A helical stretch and its adjoining loops, where leucines and other nonpolar residues lie among charged and polar ones, form the surface that this nanobody (VHH) covers. The target is an Rpn family recombination-promoting nuclease/putative transposase from a Deltaproteobacteria bacterium, possibly just one domain of it.

Target sequence: MSMPELKDAKDALEDLSAKDEAREIARLREKARLDMDSIMANAKKEGRAEGLAEGEAKGRAEGEAKGRAEQSLLLLKKLLSDAVTSALSNAHLAELTGLTEAEVARERAERSK

Starting nanobody sequence: EVQLVESGGGLVRAGGSLRLSCAASLRTSGGVTYVTGWFRQDPGKEREFVAAIITSSGATSYPDSVKGRFTISKDNARNAVYLQMNNLKPEDTAVYYCAVNLIRRALGGLNTYWGQGTQVTVSS

Structure prediction before any mutation:
């Protein structure tokens, strides 16, 4: 087998490995969906209906707060990377992002490391 | 798209005053916050922050080098932001740039637009 043919065989094996990884990711996602379905089916047990309703309400509120915090931090990171807004005070960055000045100061300190 | 036009630069003697203008084609849009800033730069030196205003709240910021001498303000009727520069010193000589940031907080979005610059020269 010539050197070009060995390279072609190696490239083909690497491509198959990437496709196997993609199939594994898809399998894991489908399993997660099926596991959630099983959790919902088990919620039919008596004595758990009230706990499930409470847990779902709490989980939604926490997820929404986490999502807002993540968007605020994403925006702060962009503001700190921009030549114009990075010159703004921590107080103004806090106003623009909805974060506290302490949170802004913490992120700015992390960037200088 | 935001178009920025700076004006008001020129030659002035030390102790004098100038007013720079930044006219911007801003559209009012829900969920968008604008920040307008002024920066200056001498050839061969780093760009220096001079002033900023958050146009929605009117909050302003200045470095110590210009505090008390420079004032940034907005005119909503003219869609303009001004930099009033008083008691000018030779060290204030620079090209002054206007910049506008469009911020979409809910989306984590930031766009930045710069003007072309206007020369300010302060002679002894």
């Amino acid at each position: 087998m010539s050197m070009p043919e060995l390279k072609d065989a190696k490239d083909a094996l690497e491509d198959l490995s990437a496709k196997d990884e993609a199939r594994e990711i898809a399998r894991l996602r489908e399993k997660a969906r099926l596991d959630m379905d099983s959790i919902m089916a088990n919620a039919k047990k008596e004595g758990r209906a009230e706990g499930l309703a409470e847990g779902e309400a709490k989980g939604r509120a926490e997820g929404e707060a986490k999502g807002r915090a993540e968007q605020s931090l994403l925006l702060l990171k962009k503001l700190l990377s921009d030549a114009v807004t990075s010159a703004l005070s921590n107080a103004h960055l806090a106003e623009l992002t909805g974060l506290t000045e302490a949170e802004v100061a913490r992120e700015r300190a992390e960037r200088s490391k | 798209e935001v178009q920025l036009v700076e004006s008001g630069g020129g030659l002035v003697r030390a102790g004098g005053s100038l007013r720079l203008s930044c006219a911007a084609s801003l559209r009012t849009s829900g969920g968008v916050t604008y920040v307008t800033g002024w920066f200056r730069q001498d050839p061969g030196k780093e760009r220096e922050f001079v002033a900023a205003i958050i146009t929605s709240s009117g909050a302003t910021s200045y470095p110590d080098s210009v505090k008390g001498r420079f004032t940034i303000s907005k005119d909503n009727a003219r869609n303009a932001v001004y930099l009033q520069m008083n008691n000018l010193k030779p060290e204030d000589t620079a090209v002054y740039y206007c910049a506008v940031n469009l911020i979409r907080r809910a989306l984590g979005g930031l766009n930045t637009y710069w003007g072309q610059g206007t020369q300010v020269t302060v002679s002894s």

All structures and binding effects here are computed, so treat them as plausible estimates rather than measurements. Numbering runs sequentially along each chain and follows no antibody scheme.

At the start, the binder's CDR3 loop reaches from target Gln71 to Thr85 and across to Leu96 and Thr97. CDR2 faces target His92, Glu95 and Leu96, CDR1 meets Leu88 and Leu96, and aromatic framework residues cover Val84 and Ala87. Every substitution is in the binder, and each variant is built on and compared with the baseline, the best design so far.

What happens with aspartate in place of Ser57 in CDR2 and alanine in place of Arg105 in CDR3? Computed binding goes down sharply, and both are dropped. In the baseline, Ser57 hydrogen-bonds to target Glu95, and Arg105 lies against target Leu75 and Thr97. The variant cannot be placed reliably. Aspartate may repel the glutamate, and alanine offers less surface, but their effects are not separated.

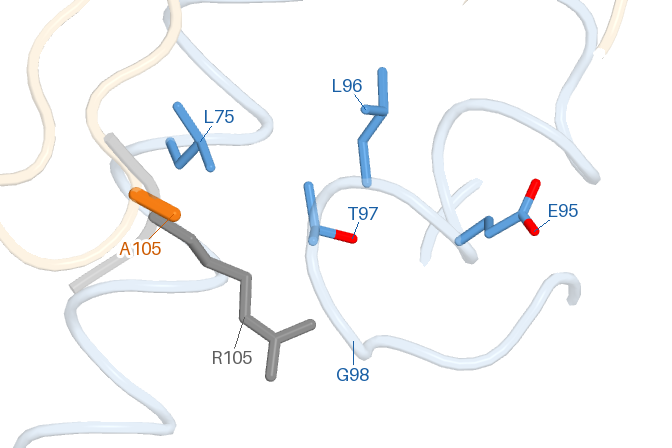
Alanine (orange) in place of Arg105 (gray), with target Leu75, Leu96 and Thr97 in blue. Only one of the repeated predictions is pictured each time, with dashes for its possible hydrogen bonds; a bond that most other predictions lack is treated as absent in the text.

How does threonine fare in place of Leu110 in CDR3? It ranks higher and becomes the baseline. Leucine touches target Lys78, Leu79 and Asp82, whereas threonine trades the Asp82 contact for Leu75. Elsewhere, binder Val35 gains target Thr85 and binder Trp114 gains target Ala83, while the backbone of binder Thr60 loses its hydrogen bond to target His92. A smaller, partly polar side chain may suit this mix of charged and greasy neighbours.

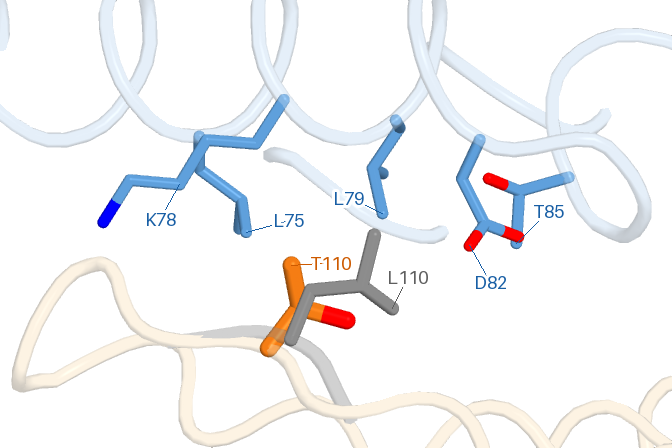
Threonine in place of Leu110, with target Leu75, Lys78, Leu79 and Asp82.

Does serine in place of Thr112 in CDR3 make a difference? The ranking is about level, so threonine stays. Serine keeps the hydrogen bond to target Asp82 but gives up the packing against it. New hydrogen bonds join binder Arg105 to the target's Thr97 backbone, and the binder's Ala106 backbone to target Gln71. The hydroxyl common to serine and threonine is probably the useful part.

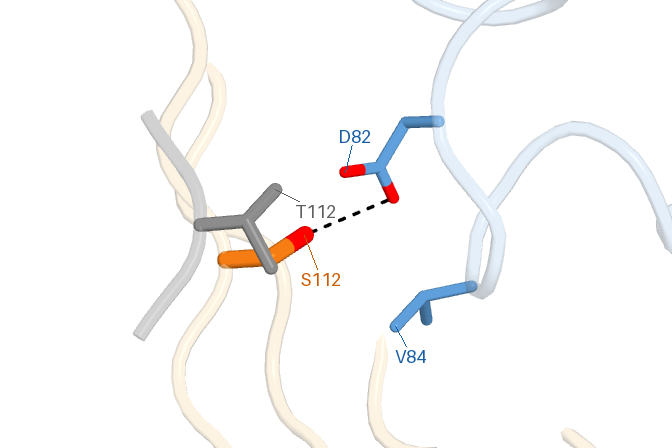
Serine in place of Thr112, with target Asp82 and Val84.

What about threonine in place of Ser61 in CDR2, with valine in place of Gly108 and glutamine in place of Asn111 in CDR3? Computed binding goes up, and all three carry forward. Ser61 only grazes target Ala87 and Leu88, while Thr61 hydrogen-bonds to target His92. Val108 keeps glycine's backbone hydrogen bond to target Lys78 and lays its side chain against Gln71, Leu74 and Leu75 on that helix. Neither residue at 111 makes lasting contact.

Binder Arg105 also gains a hydrogen bond to the target's Thr97 backbone, and binder Thr110 loses target Leu79. The added nonpolar cover and hydrogen bonds could each help, so the credit belongs to the set.

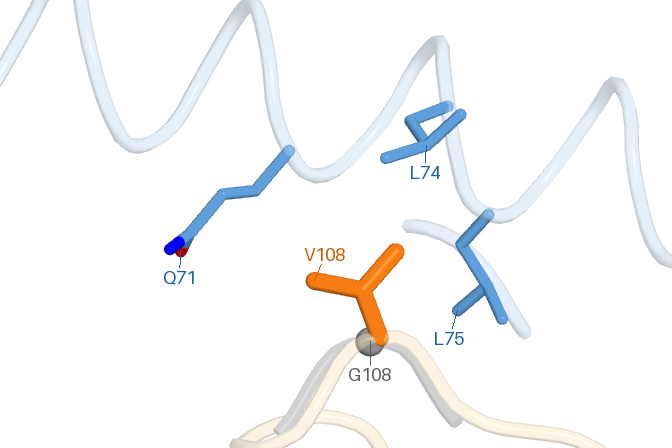
Valine in place of Gly108, with target Gln71, Leu74 and Leu75 and the old binder laid onto the new pose.

What follows from arginine in place of Thr61 and alanine in place of Thr112? The variant ranks lower and is set aside. Arg61 exchanges the hydrogen bond to target His92 for one to the Ala87 backbone, and rests on target Leu88 and Ser89. Ala112 has no hydroxyl to offer target Asp82, and binder Thr110 loses target Lys78. The new contacts apparently fail to repay those lost, though either substitution could be responsible.

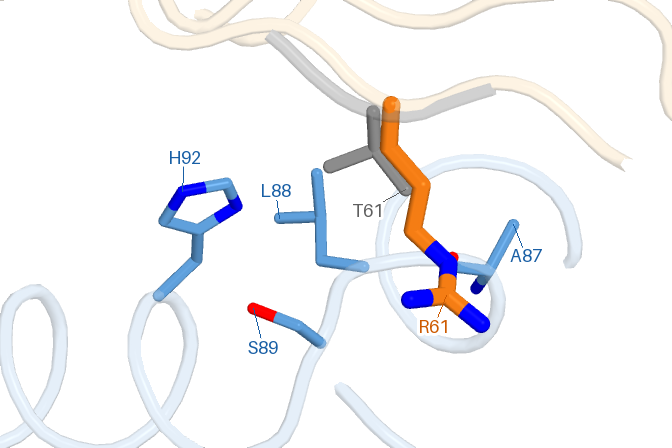
Arginine in place of Thr61, with target Ala87, Leu88, Ser89 and His92.

How does the design respond to phenylalanine in place of Val35 in CDR1, serine in place of Thr60 in CDR2 and leucine in place of Val108? It ranks far lower, with no dependable bound arrangement. In the baseline, Val35 nestles against target Val84, Thr85 and Leu88, Thr60 skims target His92, and Val108 fits against target Gln71, Leu74 and Leu75. Larger side chains may crowd either valine's site, even though they remain nonpolar.

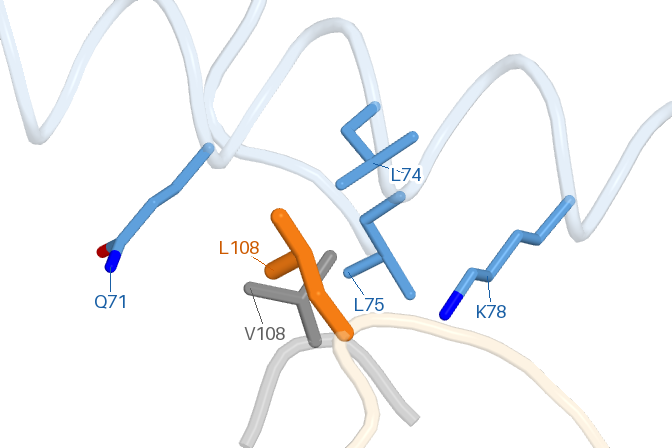
Leucine in place of Val108, laid onto the earlier design's pose, with target Gln71, Leu74, Leu75 and Lys78.

What comes of leucine in place of Ile54 in CDR2, together with leucine in place of Asn101 and alanine in place of Arg105 in CDR3? Computed binding falls steeply, and the binder's position becomes uncertain. In the baseline, Ile54 covers target His92 and Leu96, and Arg105 meets target Leu75 and the Thr97 backbone. Asn101 hydrogen-bonds to target Asp82 while touching Val84 and Thr85. Leucine is close to asparagine in size but cannot make that bond, which is one possible cause among the three substitutions.

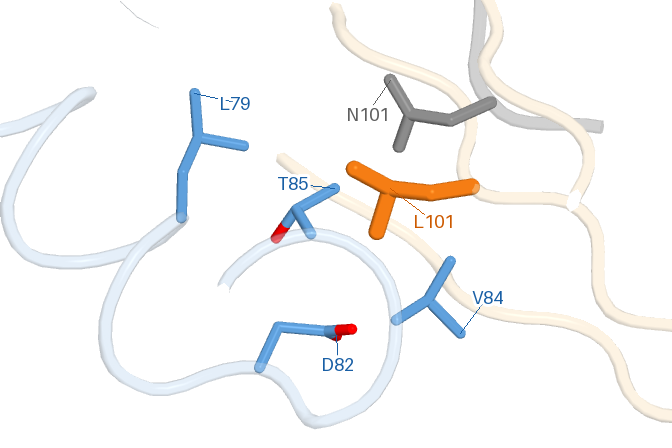
Leucine in place of Asn101, with target Leu79, Asp82, Val84 and Thr85.

What if CDR1 takes leucine in place of Arg27, phenylalanine in place of Val35 and aspartate in place of Gly37? This variant ranks far below the baseline and yields no trustworthy complex. Beforehand, Arg27 has no regular partner, Val35 sits on target Val84, Thr85 and Leu88, and Gly37 lies just within reach of target Val84. A bulky ring or a buried charge could disturb this largely nonpolar patch, but neither is tested alone.

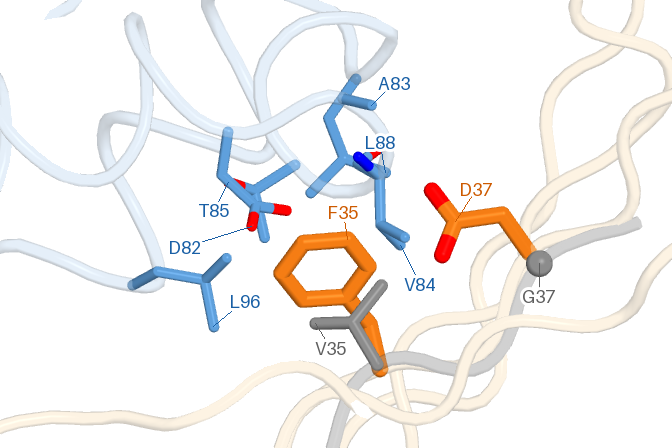
Phenylalanine in place of Val35 and aspartate in place of Gly37, laid onto the earlier design's pose, with target Asp82, Val84, Thr85 and Leu88.

Where does lysine in place of both Ile54 and Ser57 in CDR2 leave the design? It ranks much lower, and the baseline stands. Both lysines form salt bridges with target Glu95, which previously accepts serine's hydrogen bond. Lys54 still touches target Leu96 but lacks isoleucine's contact with His92. Salt bridges need not be a net gain: stripping water from charges is costly, neighbouring lysines may repel, and the lost nonpolar fit may matter more.

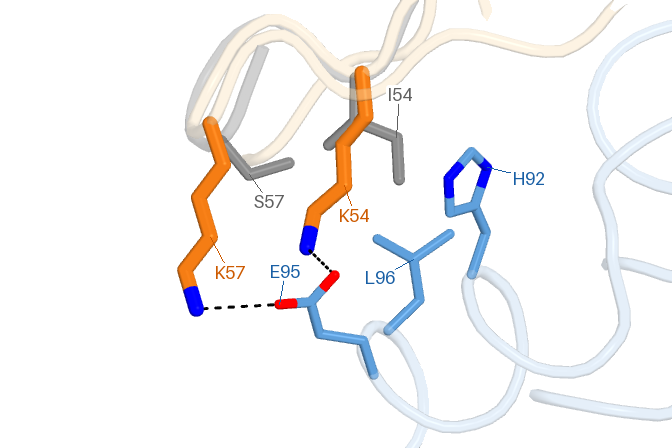
Lysines in place of Ile54 and Ser57, with target His92, Glu95 and Leu96.

What does isoleucine do in place of Leu26 in CDR1? Computed binding is essentially unchanged, and leucine is retained. Neither side chain holds a contact with the target, so rearranging the branch presumably has little to act on.

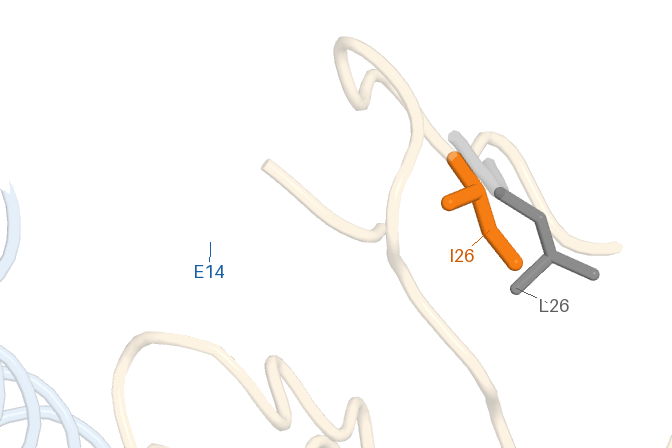
Isoleucine in place of Leu26, with target Glu14.

And arginine in place of Leu26, with histidine in place of Arg27? The variant ranks about even with the baseline and is not adopted. The binder shifts on the target, yet neither position engages it consistently before or after. This part of CDR1 seems to contribute little directly.

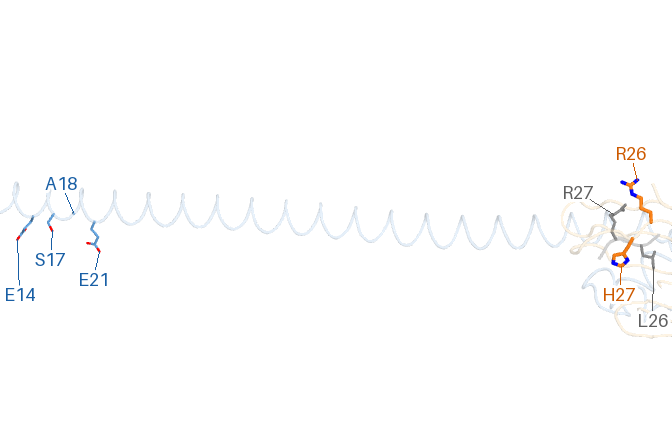
Arginine in place of Leu26 and histidine in place of Arg27, with target Glu14, Ser17, Ala18 and Glu21.

What is the effect of isoleucine in place of Ser57 in CDR2 and serine in place of Gly109 in CDR3? Computed binding rises, and both join the baseline. Ile57 gives up the hydrogen bond to target Glu95 and now only brushes it. Ser109, like glycine, scarcely reaches target Leu75 and Lys78, and binder Thr110 loses its contact with that lysine. These contacts do not explain the gain.

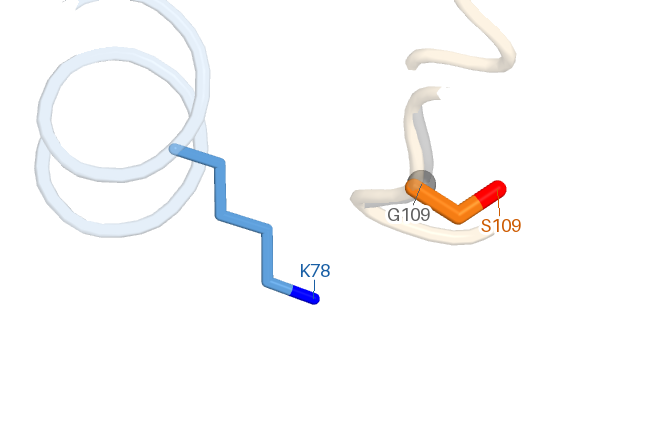
Serine in place of Gly109, with target Lys78.

How does asparagine fare in place of Gly37 in CDR1? It sends computed binding far down. Asparagine presses against target Val84, which glycine hardly meets, and binder Trp114 gains contact there too. However, binder Val35 loses target Val84 and Thr85, and framework Phe39 loses target Ala83. The added side chain seems to displace its neighbours from the target loop.

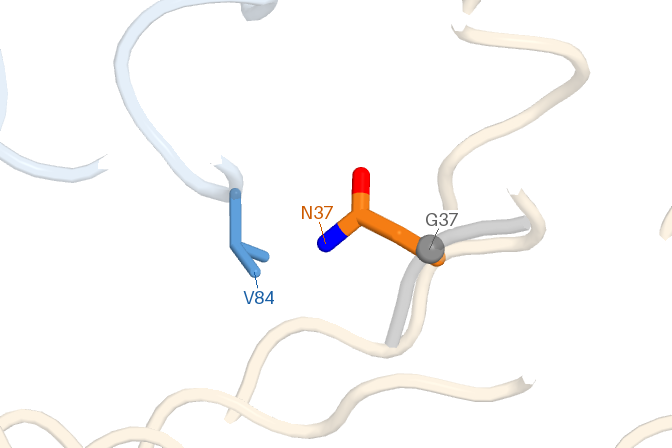
Asparagine in place of Gly37, with target Val84.

Does serine in place of Arg105 in CDR3 move the ranking? It stays about the same, and arginine remains. Arginine lies along target Leu75 and Thr97 and hydrogen-bonds to the Thr97 backbone, whereas serine makes only glancing contact with target Leu75 and Leu96. Arginine's contacts therefore look dispensable. This suggests that the earlier variants with alanine here suffer mainly from their other substitutions, although alanine is never tested alone.

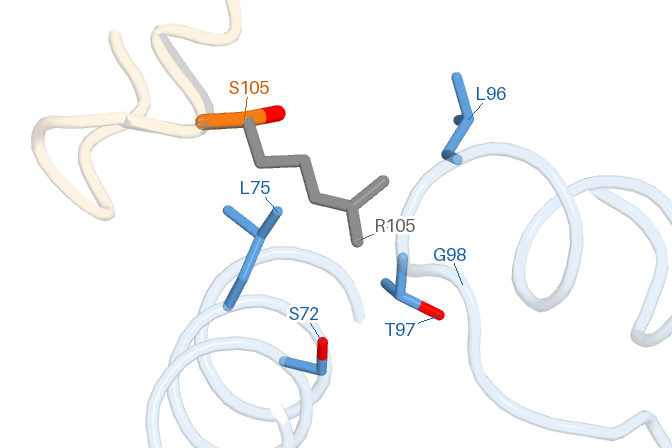
Serine in place of Arg105, with target Leu75, Leu96 and Thr97.

What results from asparagine in place of Ile57, with arginine in place of Ile103 and isoleucine in place of Thr112 in CDR3? The ranking drops a long way, and no convincing placement emerges. In the baseline, Ile57 is marginal to target Glu95, Ile103 sits among target Leu75, Leu79 and Leu96, and Thr112 hydrogen-bonds to target Asp82. Putting a charge among leucines and removing the aspartate's hydroxyl partner are both plausible costs, which this variant cannot tell apart.

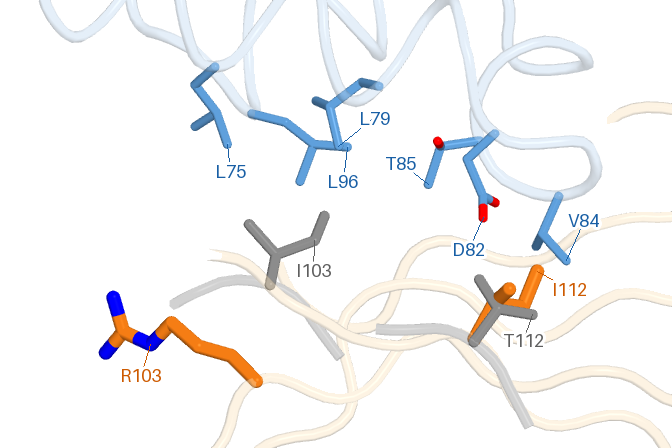
Arginine in place of Ile103 and isoleucine in place of Thr112, laid onto the earlier design's pose, with target Leu75, Leu79, Asp82 and Leu96.

What happens with serine in place of Gly37? Computed binding goes down, so glycine stays. Serine makes as little contact with target Val84 as glycine does, but binder Val35 again loses target Val84 and Thr85, and binder Phe39 loses target Ala83. Binder Thr33 and Val35 gain target Leu96, and binder Ala99 gains target Val84, apparently without compensating. The milder penalty than with asparagine fits a site with little spare room.

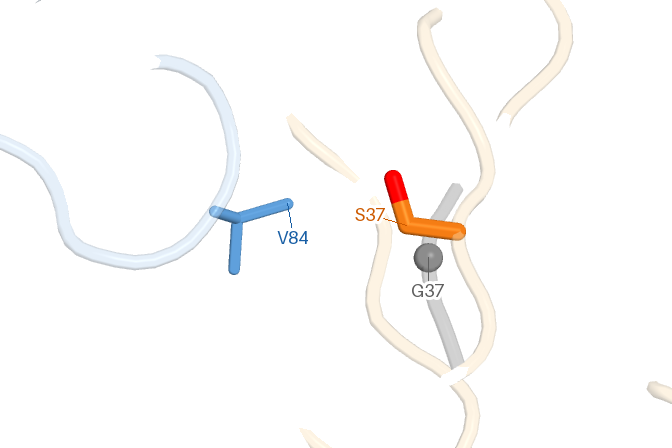
Serine in place of Gly37, with target Val84.

The best design overall carries Ile57, Thr61, Val108, Ser109, Thr110 and Gln111. It ranks far higher than the starting nanobody, and its interface is predicted with moderate confidence.

Final nanobody sequence: EVQLVESGGGLVRAGGSLRLSCAASLRTSGGVTYVTGWFRQDPGKEREFVAAIITSIGATTYPDSVKGRFTISKDNARNAVYLQMNNLKPEDTAVYYCAVNLIRRALVSTQTYWGQGTQVTVSS

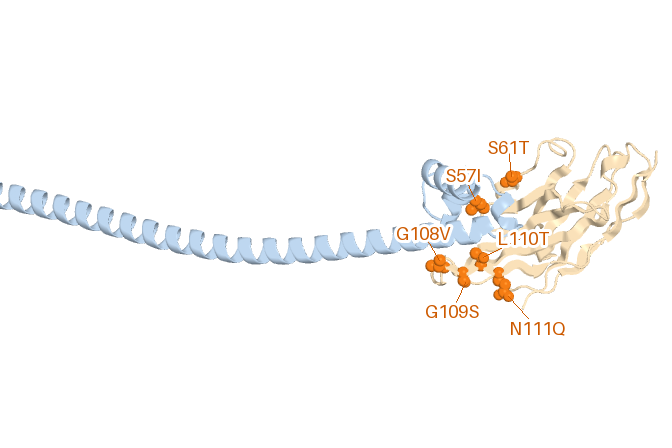
The whole final complex, with the target pale blue, the binder pale orange and the side chains that differ from the start as orange spheres.

Against this target, the predictions favor closely fitting nonpolar side chains over the leucines. Binder Ile103 covers target Leu75, Leu79 and Leu96, binder Ile54 covers target Leu88, His92 and Leu96, and binder Val108 lies on target Leu74 and Leu75. At binder position 110, threonine is preferred to leucine. The target's stretch from Ala83 to Leu88 is met by the binder's compact Val35 and aromatic Phe39, Phe49 and Trp114, with Gly37 apparently leaving the room they need.

The favored polar contacts come from short, neutral side chains: binder Asn101 and a hydroxyl at 112 for target Asp82, and binder Thr61 for target His92. Binder positions 26, 27 and 105 appear tolerant, and a bond to target Glu95 seems unnecessary. The clearest thing to avoid is a side chain at binder position 37. On the less direct evidence of combined substitutions, the predictions also disfavor extra bulk at 35 or 108, charges at 54, 57 or 103, and nonpolar replacements for the residues that hydrogen-bond to target Asp82.